Side-chain edits to a minibinder against LptA

The target is LptA from Roseobacteraceae, a periplasmic protein of lipopolysaccharide transport. Its site consists of an exposed strand near the N-terminus and a largely hydrophobic surface on the neighbouring strands and loops.

Target sequence: MQQNSNLPVEVTADNLDVDQEDGTAVFTGNVKIGQGDMRLSAPRVLVVYKEDQSGIKTLQATGGVTLVSGQDAAEASRADYNIETGMIEMQGDVLLLQGTNALSSETMVVDTRAGTARMSGRVKTVLQQGGQQ

Starting design: GAVRYSKPRKEIRRDGDWLTVTIQLSYINEDGDEDVLTLELTVSMPKNFDDAAQRELSAALRAFLADVMSEELTNNEVLGRFILFVPAELAKFN

Structure prediction before any mutation:
């Protein structure tokens, strides 16, 4: 997998606030986090550090999250992104769009390294005429 | 894993209302090949960010990179430090 080894990690936001006492950081306002062809967007992303504060444990996006990878797009109420494992857990009214096909669920786990997604919780497929691609 | 970094590069770019801070560091990966860590952060321009402020930020970035190179760190640890470092420095210019 060549595209993730040297690709920049890019973060854009209106504001980044840091709480030195708690060791937390919060991106607010049109937050976009990208690496390669993957883009995660949300109005708010909390940076959660490991207990020893040596590095980042997760990025927690809330307030309505969009994840775009290649031609696929997903929406959810929130997402937890583990940078070390490459796993993204999306929760709350998940909608996955692949071409003209749509799937909905309560949760979705994306493995960004394998390029796979697993949906669970009231999974429903919406087939559209001419949606076979 | 934790690696030793070298060959530091930094860039500060002003684009309209946006300020972009980029760092790059080289390291030897698990295969023995040289790789580059590139981290980029774009945020709203501080209120008082002139050429003197940019020179101050550039000097602070140089010190930050020297500290990183004095340790063995994972890419994740460098990212986490970078995310805390930049806003702390930019607050000086608001």
């Amino acid at each position: 997998m060549q595209q993730n080894s040297n690709l920049p990690v890019e973060v854009t936001a209106d504001n980044l606030d840091v709480d030195q006492e708690d060791g937390t950081a919060v991106f607010t306002g049109n937050v976009k986090i990208g690496q390669g062809d993957m883009r995660l967007s949300a109005p708010r992303v909390l940076v959660v550090y490991k207990e020893d504060q040596s590095g980042i444990k997760t990025l927690q996006a809330t307030g309505g999250v969009t994840l775009v990878s290649g031609q696929d797009a997903a929406e959810a109420s929130r997402a937890d992104y583990n940078i070390e494992t490459g796993m993204i857990e999306m929760q709350g009214d998940v909608l996955l769009l692949q071409g003209t096909n749509a799937l909905s669920s309560e949760t979705m786990v994306v493995d960004t390294r394998a390029g796979t997604a697993r949906m669970s919780g009231r999974v429903k497929t919406v087939l559209q005429q001419g949606g076979q691609q | 894993g934790a690696v030793r970094y070298s060959k530091p590069r930094k860039e500060i770019r002003r684009d309209g209302d946006w300020l972009t801070v980029t760092i790059q560091l080289s390291y030897i990966n698990e295969d023995g090949d040289e790789d580059v860590l590139t981290l980029e952060l774009t945020v709203s321009m501080p209120k008082n960010f002139d050429d003197a402020a940019q020179r101050e930020l550039s000097a602070a970035l140089r010190a930050f990179l020297a500290d990183v190179m004095s340790e063995e760190l994972t890419n994740n640890e460098v990212l986490g430090r970078f995310i805390l470092f930049v806003p702390a420095e930019l607050a000086k210019f608001n």

The binder has 94 residues. Its third strand pairs with the target strand around Val9 to Ala13, and its second helix lies against target Leu16, Val18, Phe27, Tyr49 and Ile56. All structures and outcomes here are computed predictions, not laboratory measurements. Each variant is made from and compared with the current lead, initially the starting design.

1. Asn76 to Tyr, in the second helix, comes out far behind in the prediction. Asn76 hydrogen-bonds to target Glu84 and the backbone of target Ile56. The variant has no reliable bound structure, possibly because a bulky ring cannot reproduce the small amide's close polar fit.

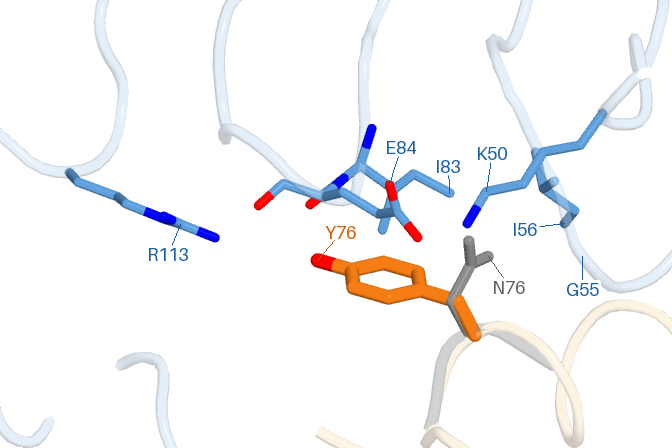
Asn76 (gray) to Tyr (orange), laid onto the earlier design's pose, with target residues including Gly55, Ile56 and Glu84 in blue. Only one of the repeated predictions is pictured each time, with dashes for its possible hydrogen bonds; the discussion ignores those that don't recur across predictions.

2. Glu77 to Asp, one position along the helix, also falls far behind. Glu77 rests against target Ser54, and with Asp the binder cannot be placed with confidence. Since the charge is unchanged, shorter reach or lower helix propensity may be responsible.

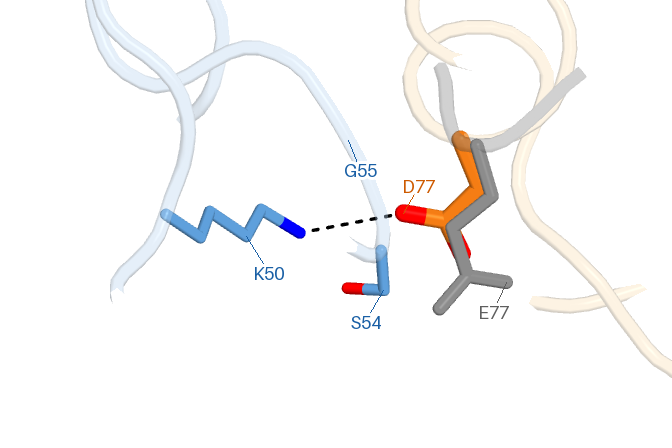
Glu77 to Asp, with target Lys50, Ser54 and Gly55.

3. Thr42 to Phe, in the third strand, comes out far behind. Thr42 makes backbone hydrogen bonds with target Val11 and Ala13 and lies against target Thr12. The variant's binding geometry is uncertain, suggesting that a large ring disturbs the pairing.

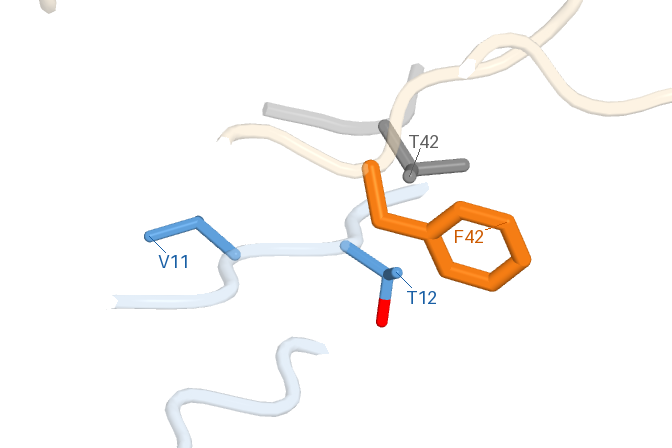
Thr42 to Phe, with target Val11 and Thr12.

4. Asp35 to His, early in the third strand, finishes about level and is not kept. His still touches target Asn6 but loses the hydrogen bond Asp makes to it, so that bond appears to matter little.

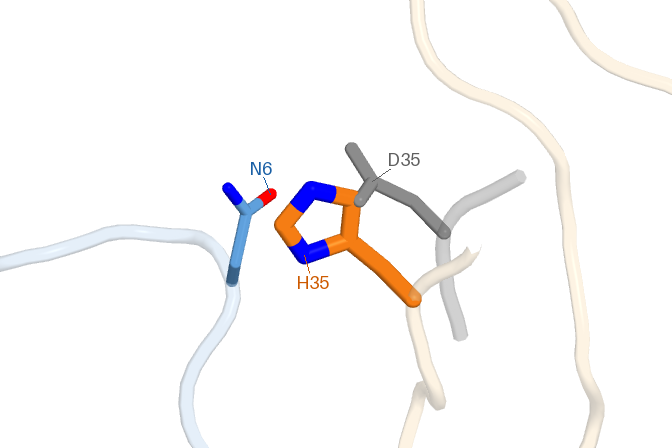
Asp35 to His, beside target Asn6.

5. Glu40 to Ile, in the third strand, comes out far ahead in the prediction and becomes the current lead. Glu40 holds a negative charge close to target Glu10, whereas Ile packs against that residue and keeps the backbone bonds to target Val9 and Val11. Relief of repulsion is the likely reason, perhaps aided by isoleucine's preference for strands.

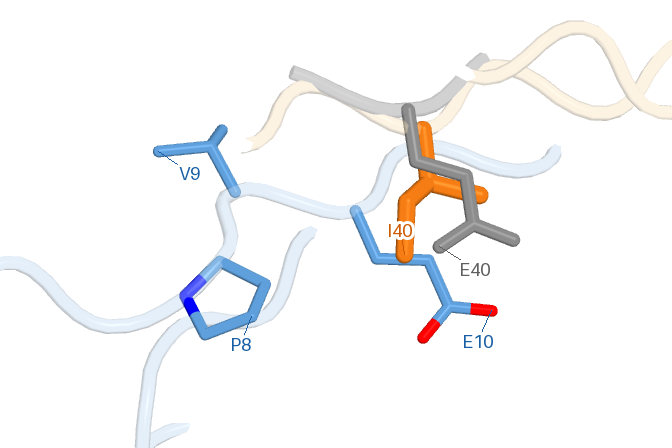
Glu40 to Ile, with target Pro8, Val9 and Glu10.

6. Trp18 to Ile, in the second strand, puts the design behind the current lead. The broad indole leans on target Asp14, while Ile makes no lasting contact, probably because it is too short to reach.

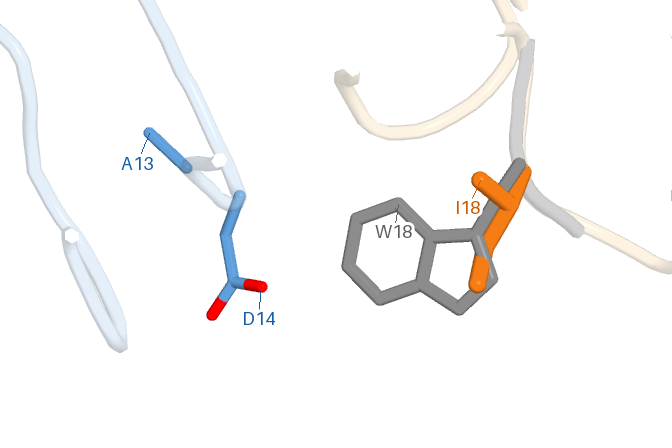
Trp18 to Ile, with target Ala13 and Asp14.

7. Asp31 to Asn, in a loop, leaves the prediction about even and is not carried forward. Neither residue consistently touches the target. Elsewhere, the hydrogen bond from binder Asn76 to target Glu84, absent in the current lead, returns without evident benefit.

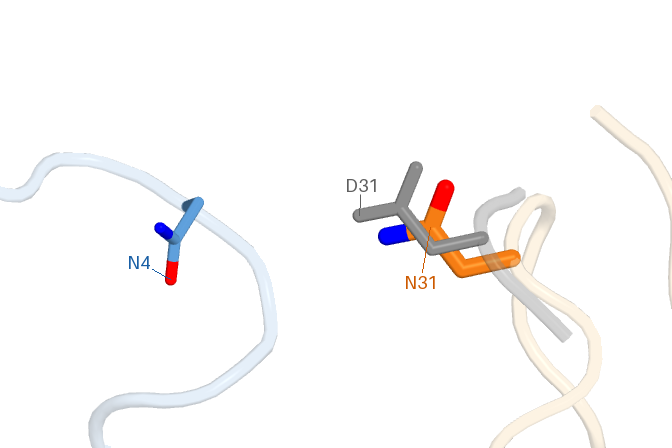
Asp31 to Asn, with target Asn4.

8. Ile83 to Gly, in the second helix, comes out far behind. Ile packs against target Phe27, but Gly only grazes target Ala25 and Tyr49, and binder Leu84 also loses its contact with target Val18. Removing the side chain probably leaves a gap in the hydrophobic interface and may loosen the helix.

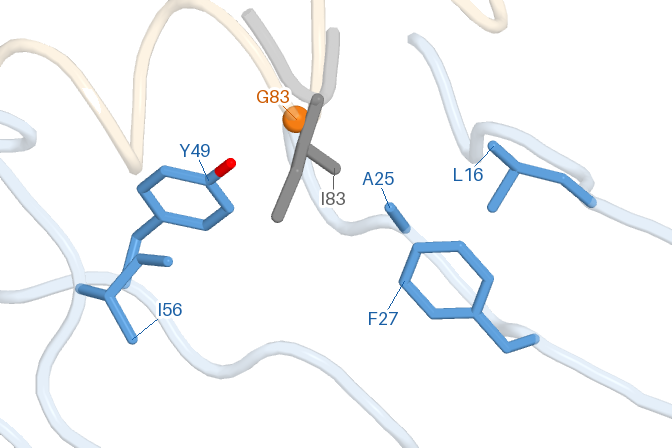
Ile83 to Gly, with target Leu16, Ala25, Phe27, Tyr49 and Ile56.

9. Leu37 to Arg, in the third strand, ends up behind. Leu has no persistent target contact, while Arg hydrogen-bonds to target Asn6 and the backbone of target Ser5. These added bonds do not explain the setback; Leu may instead support the binder's own fold.

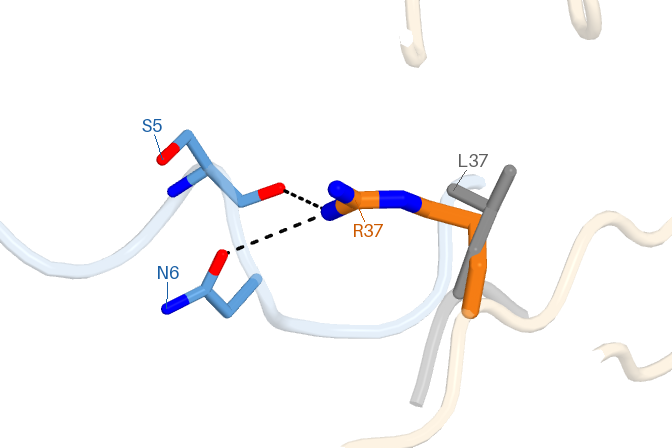
Leu37 to Arg, with target Ser5 and Asn6.

10. Thr42 to Tyr lands far behind in the prediction. Tyr lies against target Glu10 and Thr12 and keeps the backbone bond to target Val11, but loses the one to Ala13. Binder Trp18 also parts from target Asp14. Together with the Phe variant, this suggests that an aromatic ring pries open this end of the strand pairing.

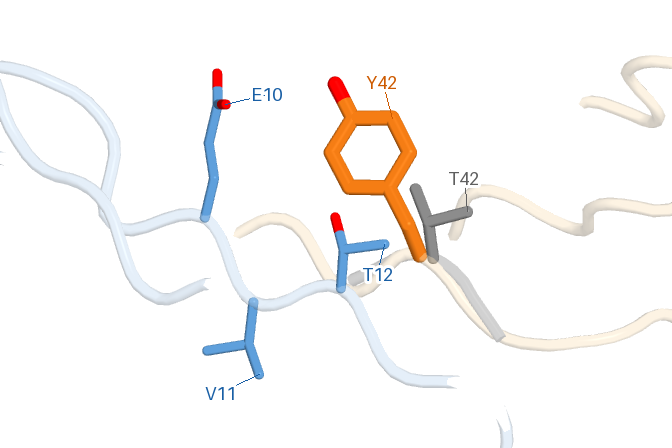
Thr42 to Tyr, with target Glu10, Val11 and Thr12.

11. Asn76 to Tyr, now in a binder carrying Ile40, again comes out far behind. Here Asn76 touches target Gly55 and Ile56 and hydrogen-bonds to the latter's backbone. Tyr once more yields no dependable complex, so the improved strand apparently cannot compensate.

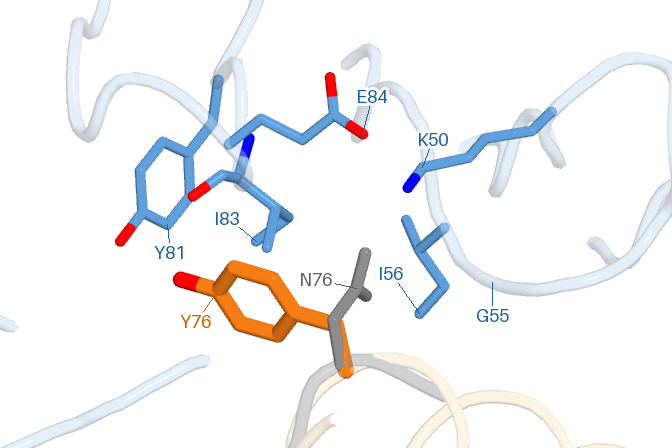
Asn76 to Tyr, laid onto the earlier design's pose, with target residues including Gly55, Ile56, Tyr81 and Glu84.

12. Ser44 to Arg, late in the third strand, comes out ahead and becomes the current lead. Ser hydrogen-bonds to the backbone of target Asp14, whereas Arg lies along that residue and forms a salt bridge with it. Charge pairing plausibly explains the gain, although binder Asn76 also regains its bond to target Glu84.

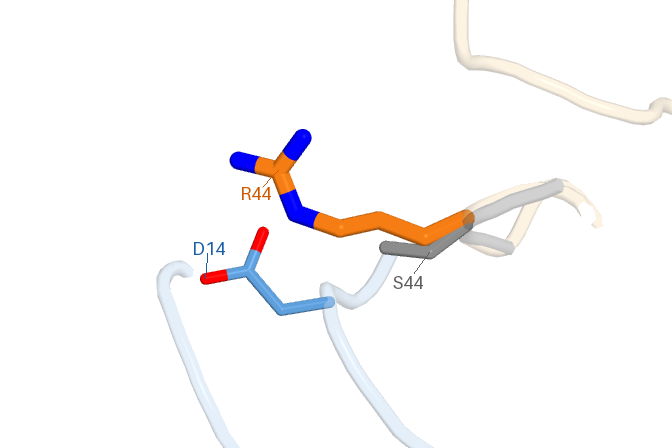
Ser44 to Arg, beside target Asp14.

13. Pro87 to Gly, in the second helix, moves ahead in the prediction and gives the next current lead. Pro sits against target Leu16 and Val18, which Gly only brushes. However, binder Leu84 gains contact with target Gly23 and binder Ala88 with target Gln20, while binder Asn76 loses target Gly55. Proline interrupts helical hydrogen bonding, so its removal may let the helix settle better.

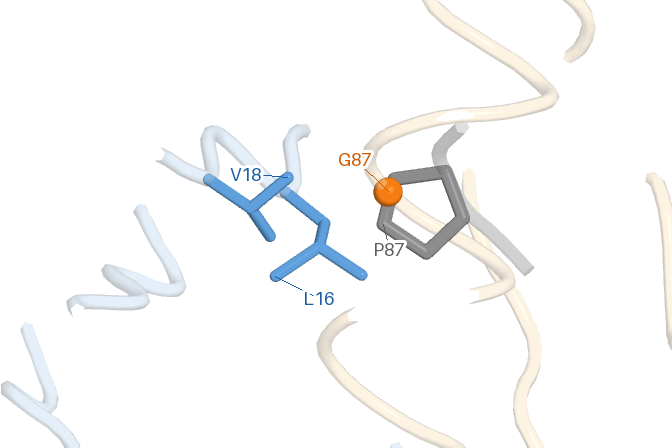
Pro87 to Gly, with target Leu16 and Val18.

14. Leu39 to Tyr, in the third strand, comes out about level and is not kept. Both side chains rest on target Val9, so there appears to be room for a ring. Binder Tyr27 gains a hydrogen bond to target Asn6 and binder Val86 meets target Leu16, with no net advantage.

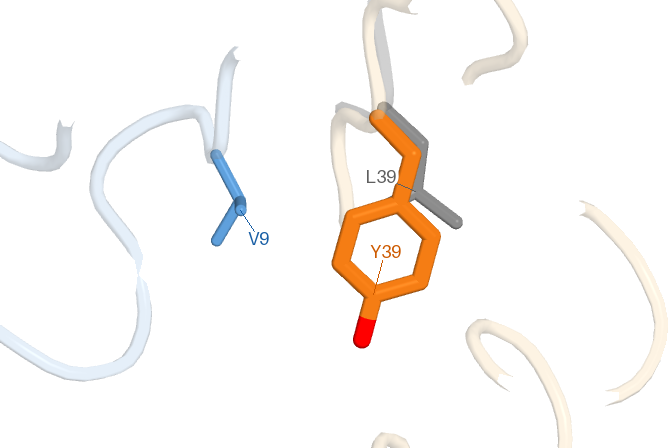
Leu39 to Tyr, beside target Val9.

15. Phe85 to Tyr, in the second helix, roughly ties with the current lead, which stands. Either ring only skims target Gln20, so the added hydroxyl probably has little to engage.

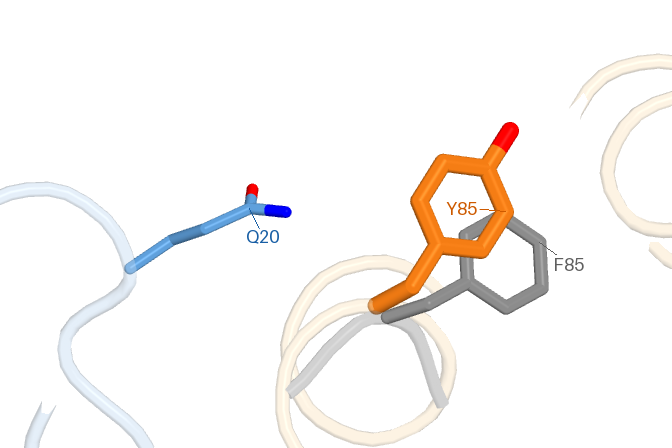
Phe85 to Tyr, with target Gln20.

16. Ala88 to Leu, further along that helix, makes little difference to the prediction and is not retained. Leu keeps the contact with target Gln20 and also reaches target Val18, but binder Leu84 loses target Gly23. The changes may offset each other.

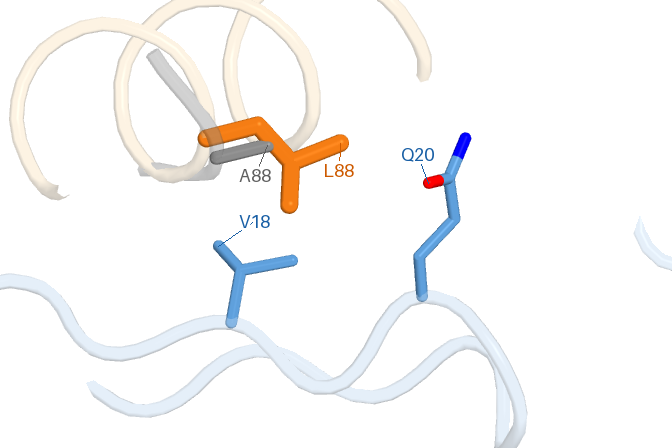
Ala88 to Leu, with target Val18 and Gln20.

17. Leu41 to Gln, in the third strand, comes out about even, and Leu stays. Leu contacts target Val11 and Phe27, and Gln only Phe27. The contacts do not show why a polar group is tolerated here, though its methylenes may supply enough packing.

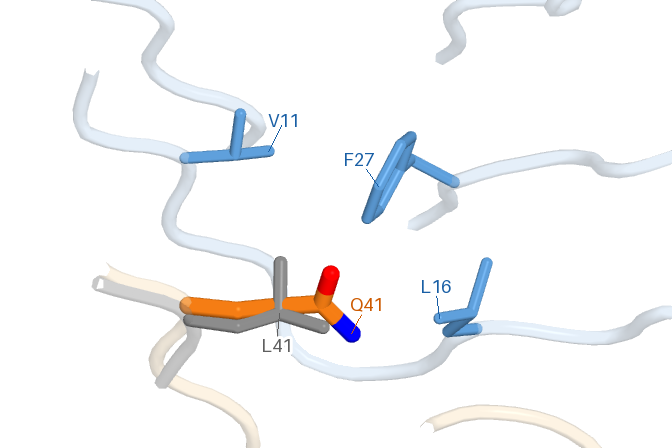
Leu41 to Gln, with target Val11, Leu16 and Phe27.

The best design overall is variant 13, which combines Glu40 to Ile, Ser44 to Arg and Pro87 to Gly. It comes out far ahead of the start in the prediction, with a confidently modelled interface.

Final design: GAVRYSKPRKEIRRDGDWLTVTIQLSYINEDGDEDVLTLILTVRMPKNFDDAAQRELSAALRAFLADVMSEELTNNEVLGRFILFVGAELAKFN

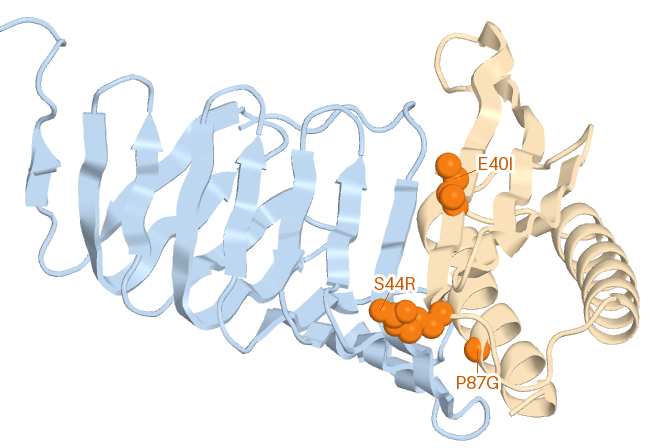
The final complex, with the target pale blue, the binder pale orange and the side chains that differ from the start as orange spheres.

The predictions favor a binder whose residues 38 to 44 pair backbone to backbone with target Val9 to Asp14. Along this strand they prefer uncharged Ile40 beside target Glu10, compact Thr42 against target Thr12 and positive Arg44 at target Asp14. Binder positions 39 and 41 are more permissive, accepting Tyr and Gln respectively, while Trp is preferred to Ile at position 18.

On the binder's helix, the predictions favor the small amide of Asn76 at the backbone of target Ile56, Glu77 rather than Asp beside target Ser54, and hydrophobic Ile83 on target Phe27. Binder Leu79, Gly80 and Leu84 also contact the target but are untested. The predictions disfavor a negative charge at binder position 40, aromatic rings at 42, Tyr at 76, Arg at 37, Gly at 83 and Pro at 87. Extra contacts alone do not reliably improve predicted binding.